# Substitutions in a minibinder against an EthD domain-containing protein

The target was an EthD domain-containing protein from Actinomycetes.

Target sequence: MHKLLVLYPHPTDPEAFKAHYEGTHLPLAAKLPGMLDHRYTFEVHAEPESPYFALFEADFPDAATMAAALASPEGQAVQADVPNYATGGAVVLDYPVLTR

Starting binder sequence: SEIVEALLDQLRNPKGNLAFIFIVVRVYLREGLSPEDRRRIRDEAERIIRENPDSEIIRRNYQRILEMLDAAA

All structures and effects described here are predictions from a structural model, plausible but never checked by experiment.

## Round 1: N17I, I23M and V24F

The N17I/I23M/V24F variant showed greatly reduced predicted binding. In the starting design, the first baseline, N17 hydrogen-bonded through its backbone to target Q79. On binder helix 2, I23 lay against target L70 and V92, and V24 against target A67, L70 and A71. The variant had no reliable placement, so its contacts could not be read. A phenylalanine ring may have been too large for the space at 24, but no substitution was tested alone.

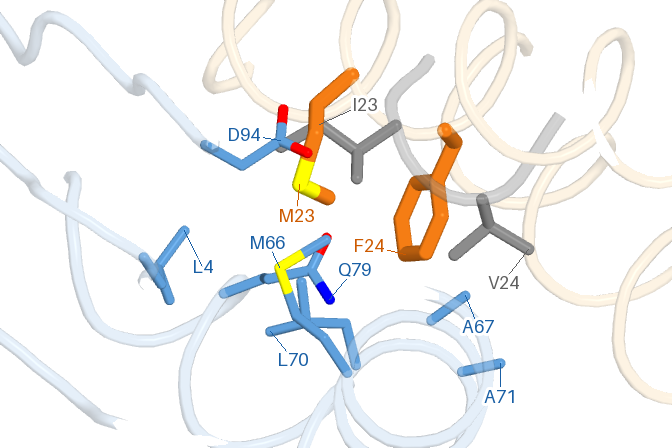
I23M and V24F near target A67, L70 and A71, with old side chains in gray, new ones in orange and target residues in blue. In every panel, a dashed line is a polar contact in that particular model; the discussion ignores those that don't recur across predictions.

## Round 2: A6N

A6N was predicted to improve binding, and it entered the baseline. This helix 1 position rested on target A71 before and after the substitution, while binder Q10 gained a hydrogen bond to the backbone of A71. The slightly longer, polar asparagine may have settled the helix into a better position.

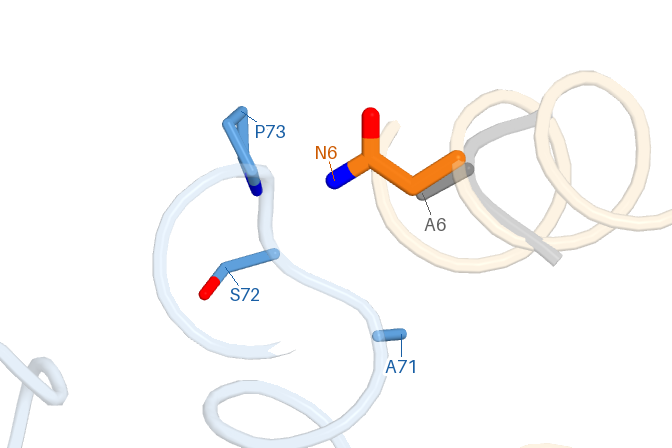
A6N beside target A71, S72 and P73.

## Round 3: I3W, N6I and Q10Y

What I3W, N6I and Q10Y did, basically, was reduce predicted binding, so they were dropped. On binder helix 1, W3 lost the isoleucine's contact with target A68, and I6 only grazed target A71. Y10 packed against target A71 and Q76 but lacked the glutamine's hydrogen bond. Binder A19 and Y28 also lost contacts, suggesting that the added bulk disturbed the fit beyond helix 1.

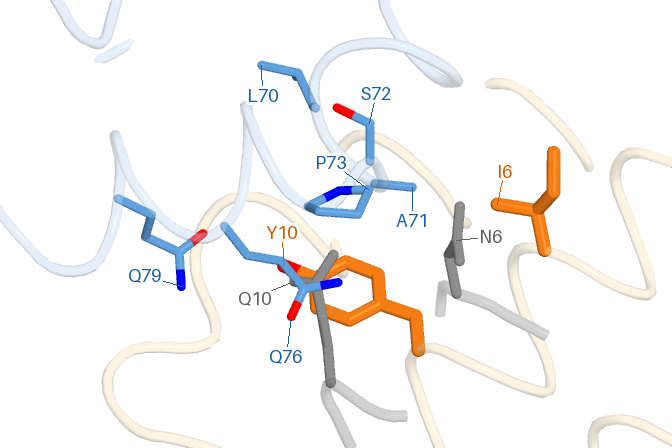
Q10Y and N6I near target A71, Q76 and Q79.

## Round 4: L18F, F20Y and E31D

With L18F, F20Y and E31D, predicted affinity stayed about where it was, and the baseline was retained. Binder positions 18 and 31 made marginal contact at most, before or after. F20 had nestled among target L70, G75, V78, Q79 and V92, and tyrosine kept all but G75 and V78. Binder Q10 traded its hydrogen bond to target A71 for one to Q79, while I3 and N17 each lost a contact. A second kind of aromatic ring seemed tolerable at 20.

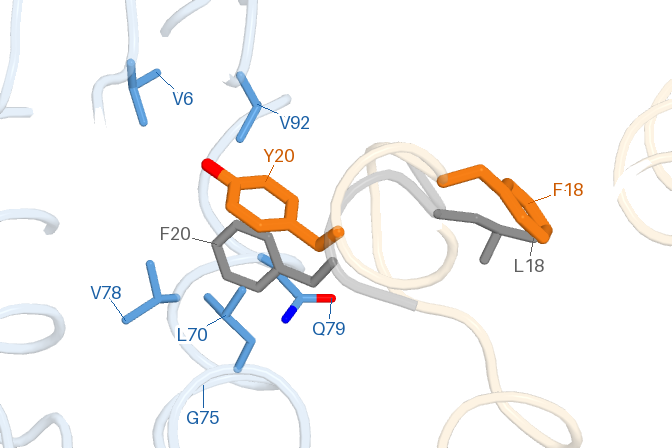
F20Y and L18F near target L70, V78, Q79 and V92.

## Round 5: F20L

The F20L substitution compromised predicted affinity and was discarded. Leucine still touched target L70, Q79 and V92 and made a backbone hydrogen bond to Q79, but no longer reached G75 or V78. Tyrosine had lost those same two contacts without an overall penalty, so their loss is an incomplete explanation. More likely, a broad ring covered this largely nonpolar patch better than a smaller, branched side chain.

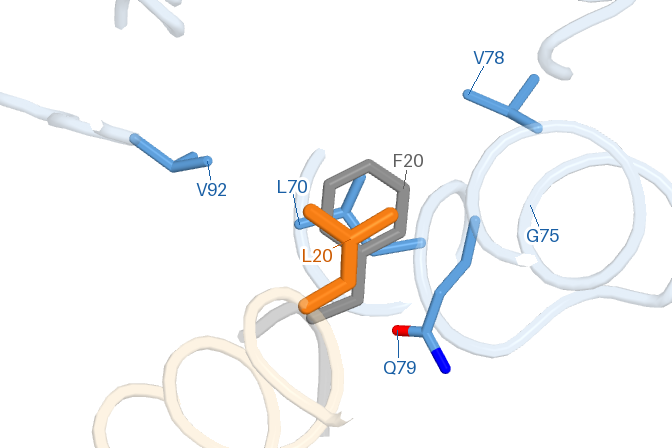
F20L among target L70, G75, V78, Q79 and V92.

## Round 6: F20M, I23S and R26M

For F20M, I23S and R26M, the predicted verdict was a severely impaired binder, which was set aside. The substitutions removed the ring at 20, put a small polar group where I23 had met target L70 and V92, and took away the charge that paired R26 with target D94. The model found no dependable pose. Losing nonpolar packing and a salt bridge together was a plausible cause, though their shares could not be separated.

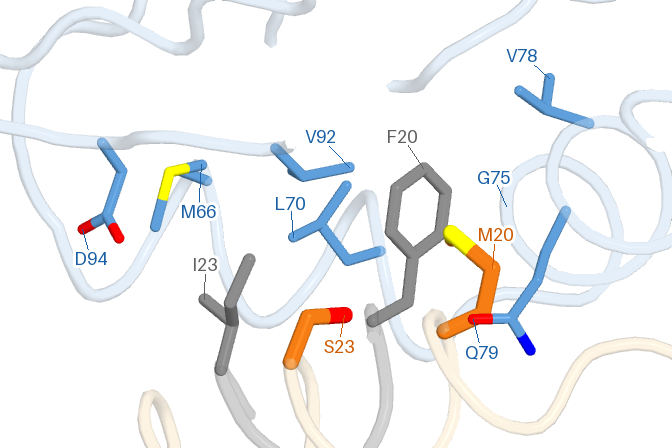
F20M and I23S, overlaid on the baseline pose, near target L70, V92 and D94.

## Round 7: Q10M

The Q10M variant showed greatly improved predicted binding and became the baseline. Glutamine had hydrogen-bonded to the backbone of target A71 and leaned on Q76, whereas methionine packed against both. The two side chains are similar in length, but a polar amide must give up its bonds to water on burial. Methionine probably filled the same space without that cost.

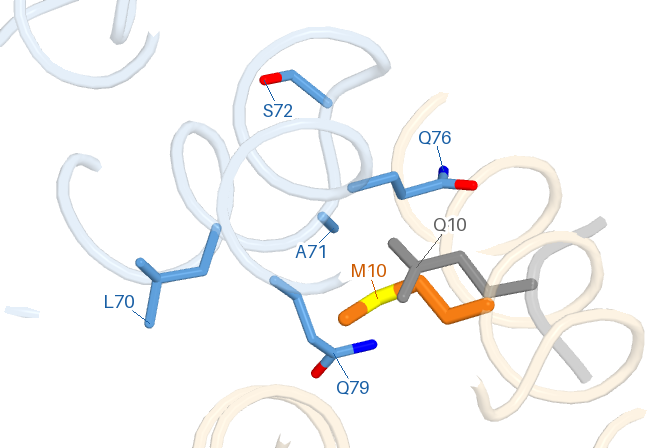
Q10M near target L70, A71 and Q76.

## Round 8: K15I, N17Q and L18W

K15I, N17Q and L18W together were predicted to impair binding and were not kept. In the binder's loop, I15 retained the backbone hydrogen bond to target Q79 and added contact with A80. Q17 exchanged a hydrogen bond to the backbone of target A90 for a backbone bond with Q79 and packing on V92. W18 made no lasting contact, where leucine had brushed Q79. These changes did not clearly explain the decline.

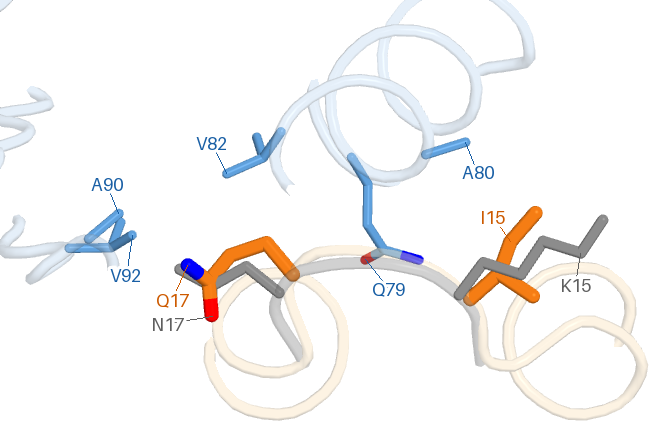
N17Q and K15I near target Q79, A80, A90 and V92.

## Round 9: K15F, N17L and A19Y

The computed effect of K15F, N17L and A19Y was to reduce binding, leaving the baseline in place. Y19 spread from target V92 onto V82 and A90, and binder F20 gained a backbone hydrogen bond to target Q79. However, F15 lost its backbone bond to Q79, and L17 lost the bond to A90. The extra nonpolar contact apparently did not make up for a less well anchored loop.

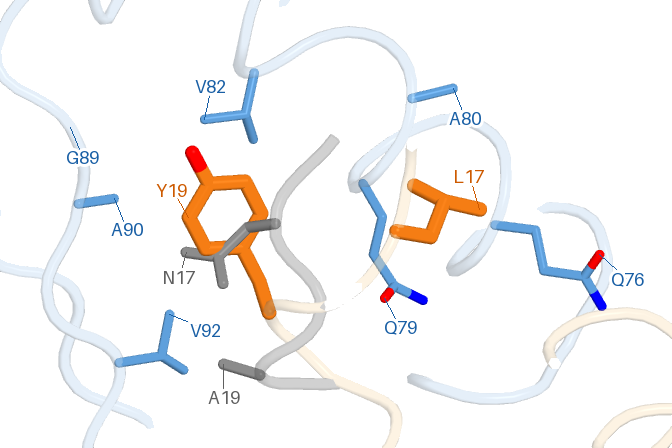
A19Y and N17L near target Q79, V82, A90 and V92.

## Round 10: L18P, V27K and E31D

With L18P, V27K and E31D, predicted affinity fell sharply, and none was carried forward. K27 kept valine's contacts with target A63 and A67 and added A64, but placed a charge against nonpolar alanines. D31 lost contact with A64, and binder V24 and Y28 came away from target A67. Proline at 18, still barely in contact, may have strained the start of helix 2. L18P and V27K were the likelier culprits, since E31D had appeared in the neutral round 4.

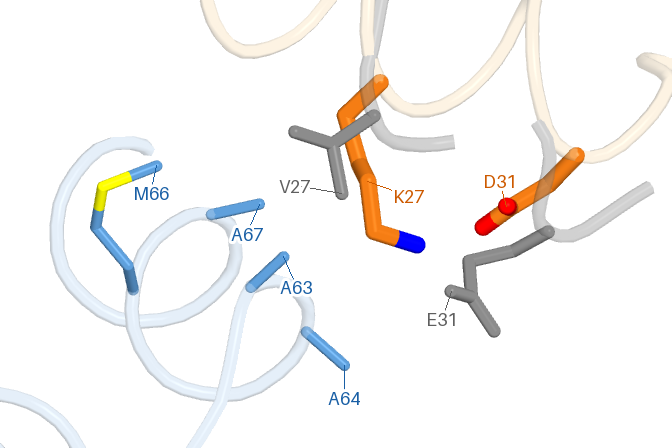
V27K and E31D near target A63, A64 and A67.

## Round 11: M10F

The M10F substitution lowered predicted affinity, so methionine stayed. Phenylalanine kept contact with target Q76 but left A71 for Q79. Being hydrophobic was evidently not enough here: a flexible chain could probably follow the surface better than a rigid ring. The tyrosine variant in round 3 was consistent with this, although it carried other substitutions.

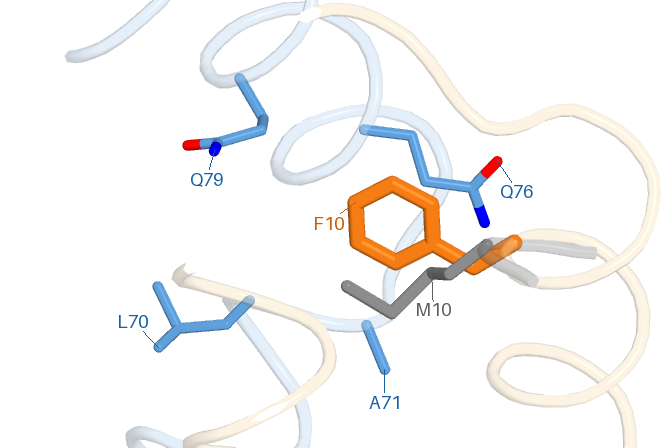
M10F near target A71, Q76 and Q79.

## Round 12: N17T, I23Y and Y28F

The computed verdict on N17T, I23Y and Y28F was a much weaker binder, and the baseline stood. Y23 kept its packing on target L70 and V92 and added a hydrogen bond to D94, with which binder R30 also formed a salt bridge. Meanwhile, T17 and F28 lost hydrogen bonds to the backbones of target A90 and A64, respectively, and binder N6, A19 and F20 each lost a contact. Such widespread rearrangement suggested a shifted helix 2, perhaps pushed by the large tyrosine.

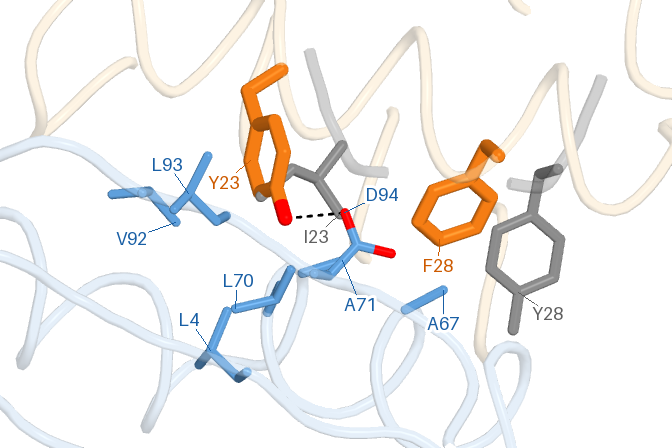
I23Y and Y28F near target A67, L70, V92 and D94.

## Round 13: G16I, Y28M and I58V

The G16I/Y28M/I58V variant showed improved predicted binding, and all three substitutions joined the baseline. In the loop, glycine had only skimmed target Q79 and P83, whereas isoleucine packed against Q76 and Q79. M28 gave up tyrosine's contacts with target A64 and A67, and position 58, on helix 4, stayed clear of the target. Binder I3, M10 and I23 gained contacts, while N17 lost its bond to target A90 and F20 left G75 and V78. New packing at 16 was the most direct explanation, but no variant isolated it.

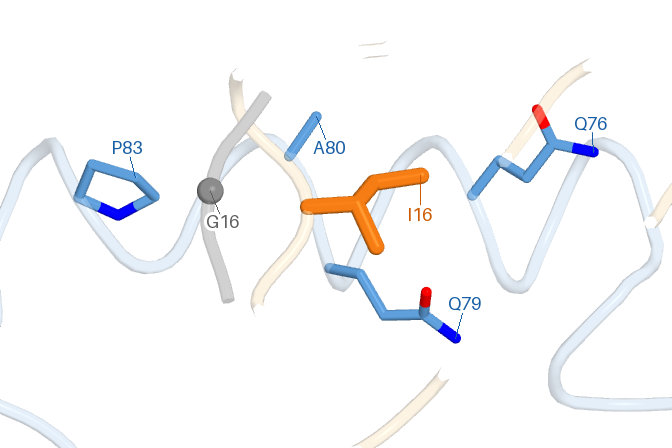
G16I near target Q76, Q79, A80 and P83.

## Round 14: R39Q

R39Q was predicted to make no real difference to binding and was not adopted. Neither side chain at this helix 3 position made steady contact with the target, so removing the positive charge broke no interaction across the interface.

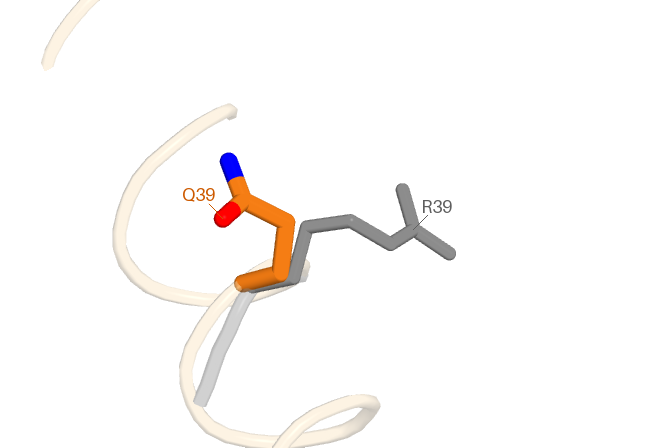
R39Q, with no target residue close enough to draw.

## Round 15: E51Q

What E51Q did, essentially, was leave predicted binding as it was, and glutamate was retained. This helix 3 position also lay away from the target in both forms, which probably explained why its negative charge mattered so little.

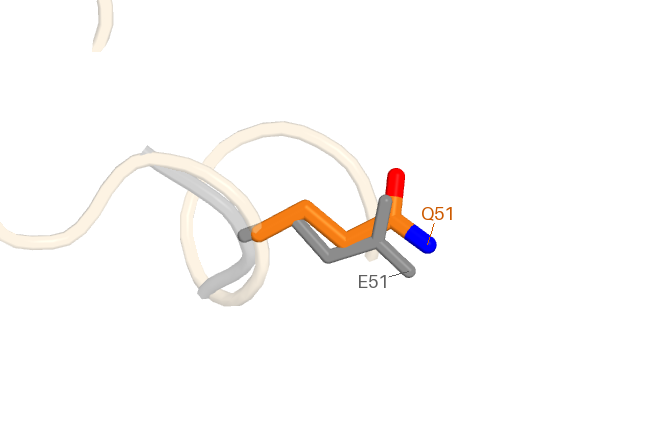
E51Q, with no target residue close enough to draw.

## Round 16: N17S

With N17S, predicted affinity held roughly steady, and the baseline did not change. Binder N17 by now had only a glancing contact with target A90, and the shorter serine had no persistent one. There was apparently little left to lose at this position.

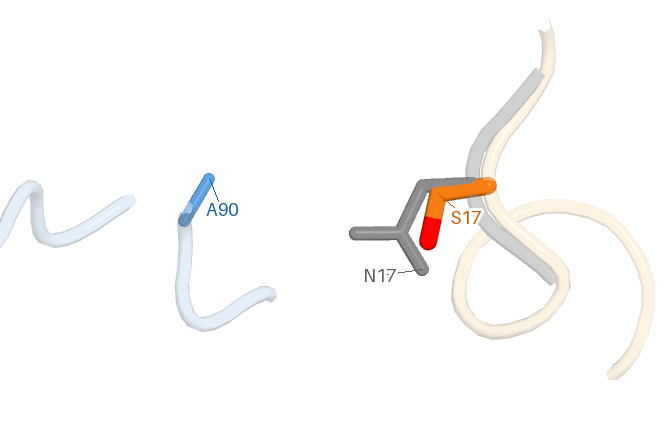
N17S beside target A90.

## The final design

The best design was the baseline from round 13, carrying A6N, Q10M, G16I, Y28M and I58V. It was predicted to bind far better than the starting design, with a confidently modelled interface.

Final binder sequence: SEIVENLLDMLRNPKINLAFIFIVVRVMLREGLSPEDRRRIRDEAERIIRENPDSEIVRRNYQRILEMLDAAA

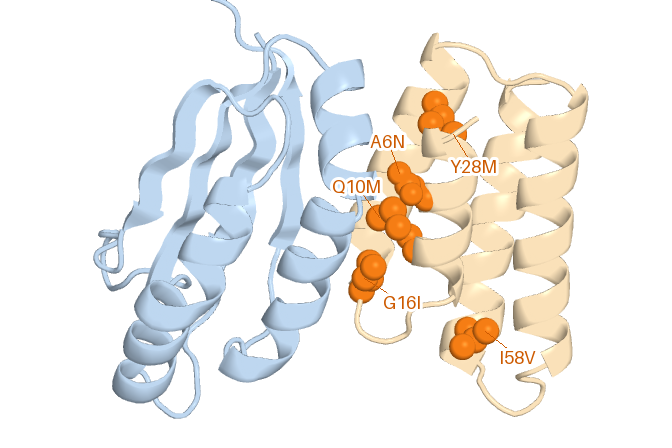
The whole final complex, with the target in pale blue, the binder in pale orange and side chains that differ from the start as orange spheres.

## What this target wants from a binder

The predictions favor close nonpolar packing over target A67, L70, A71 and V92 and against Q76 and Q79. On binder helix 1, they favor flexible methionine at 10 over glutamine or phenylalanine, and asparagine at 6 over alanine, with I3 resting on target A67 and A68. In the loop, isoleucine at 16 looks useful, although it was only tested in combination.

On helix 2, the predictions favor an aromatic ring at 20, facing target L70, Q79 and V92. The best design also keeps compact nonpolar residues at 19, 23, 24 and 27, and arginine at 26 to pair with target D94, though the evidence for these comes from grouped substitutions. Binder positions 39 and 51, and 17 in the final loop, tolerated the conservative changes tried.

The predictions argue against leucine at 20 and, less directly, against large rings at 23 or 24, a charge at 27, proline at 18, or giving up the helix 2 packing and salt bridge together. They favor side chains that fit the existing surface, since variants that added new contacts often fared worse.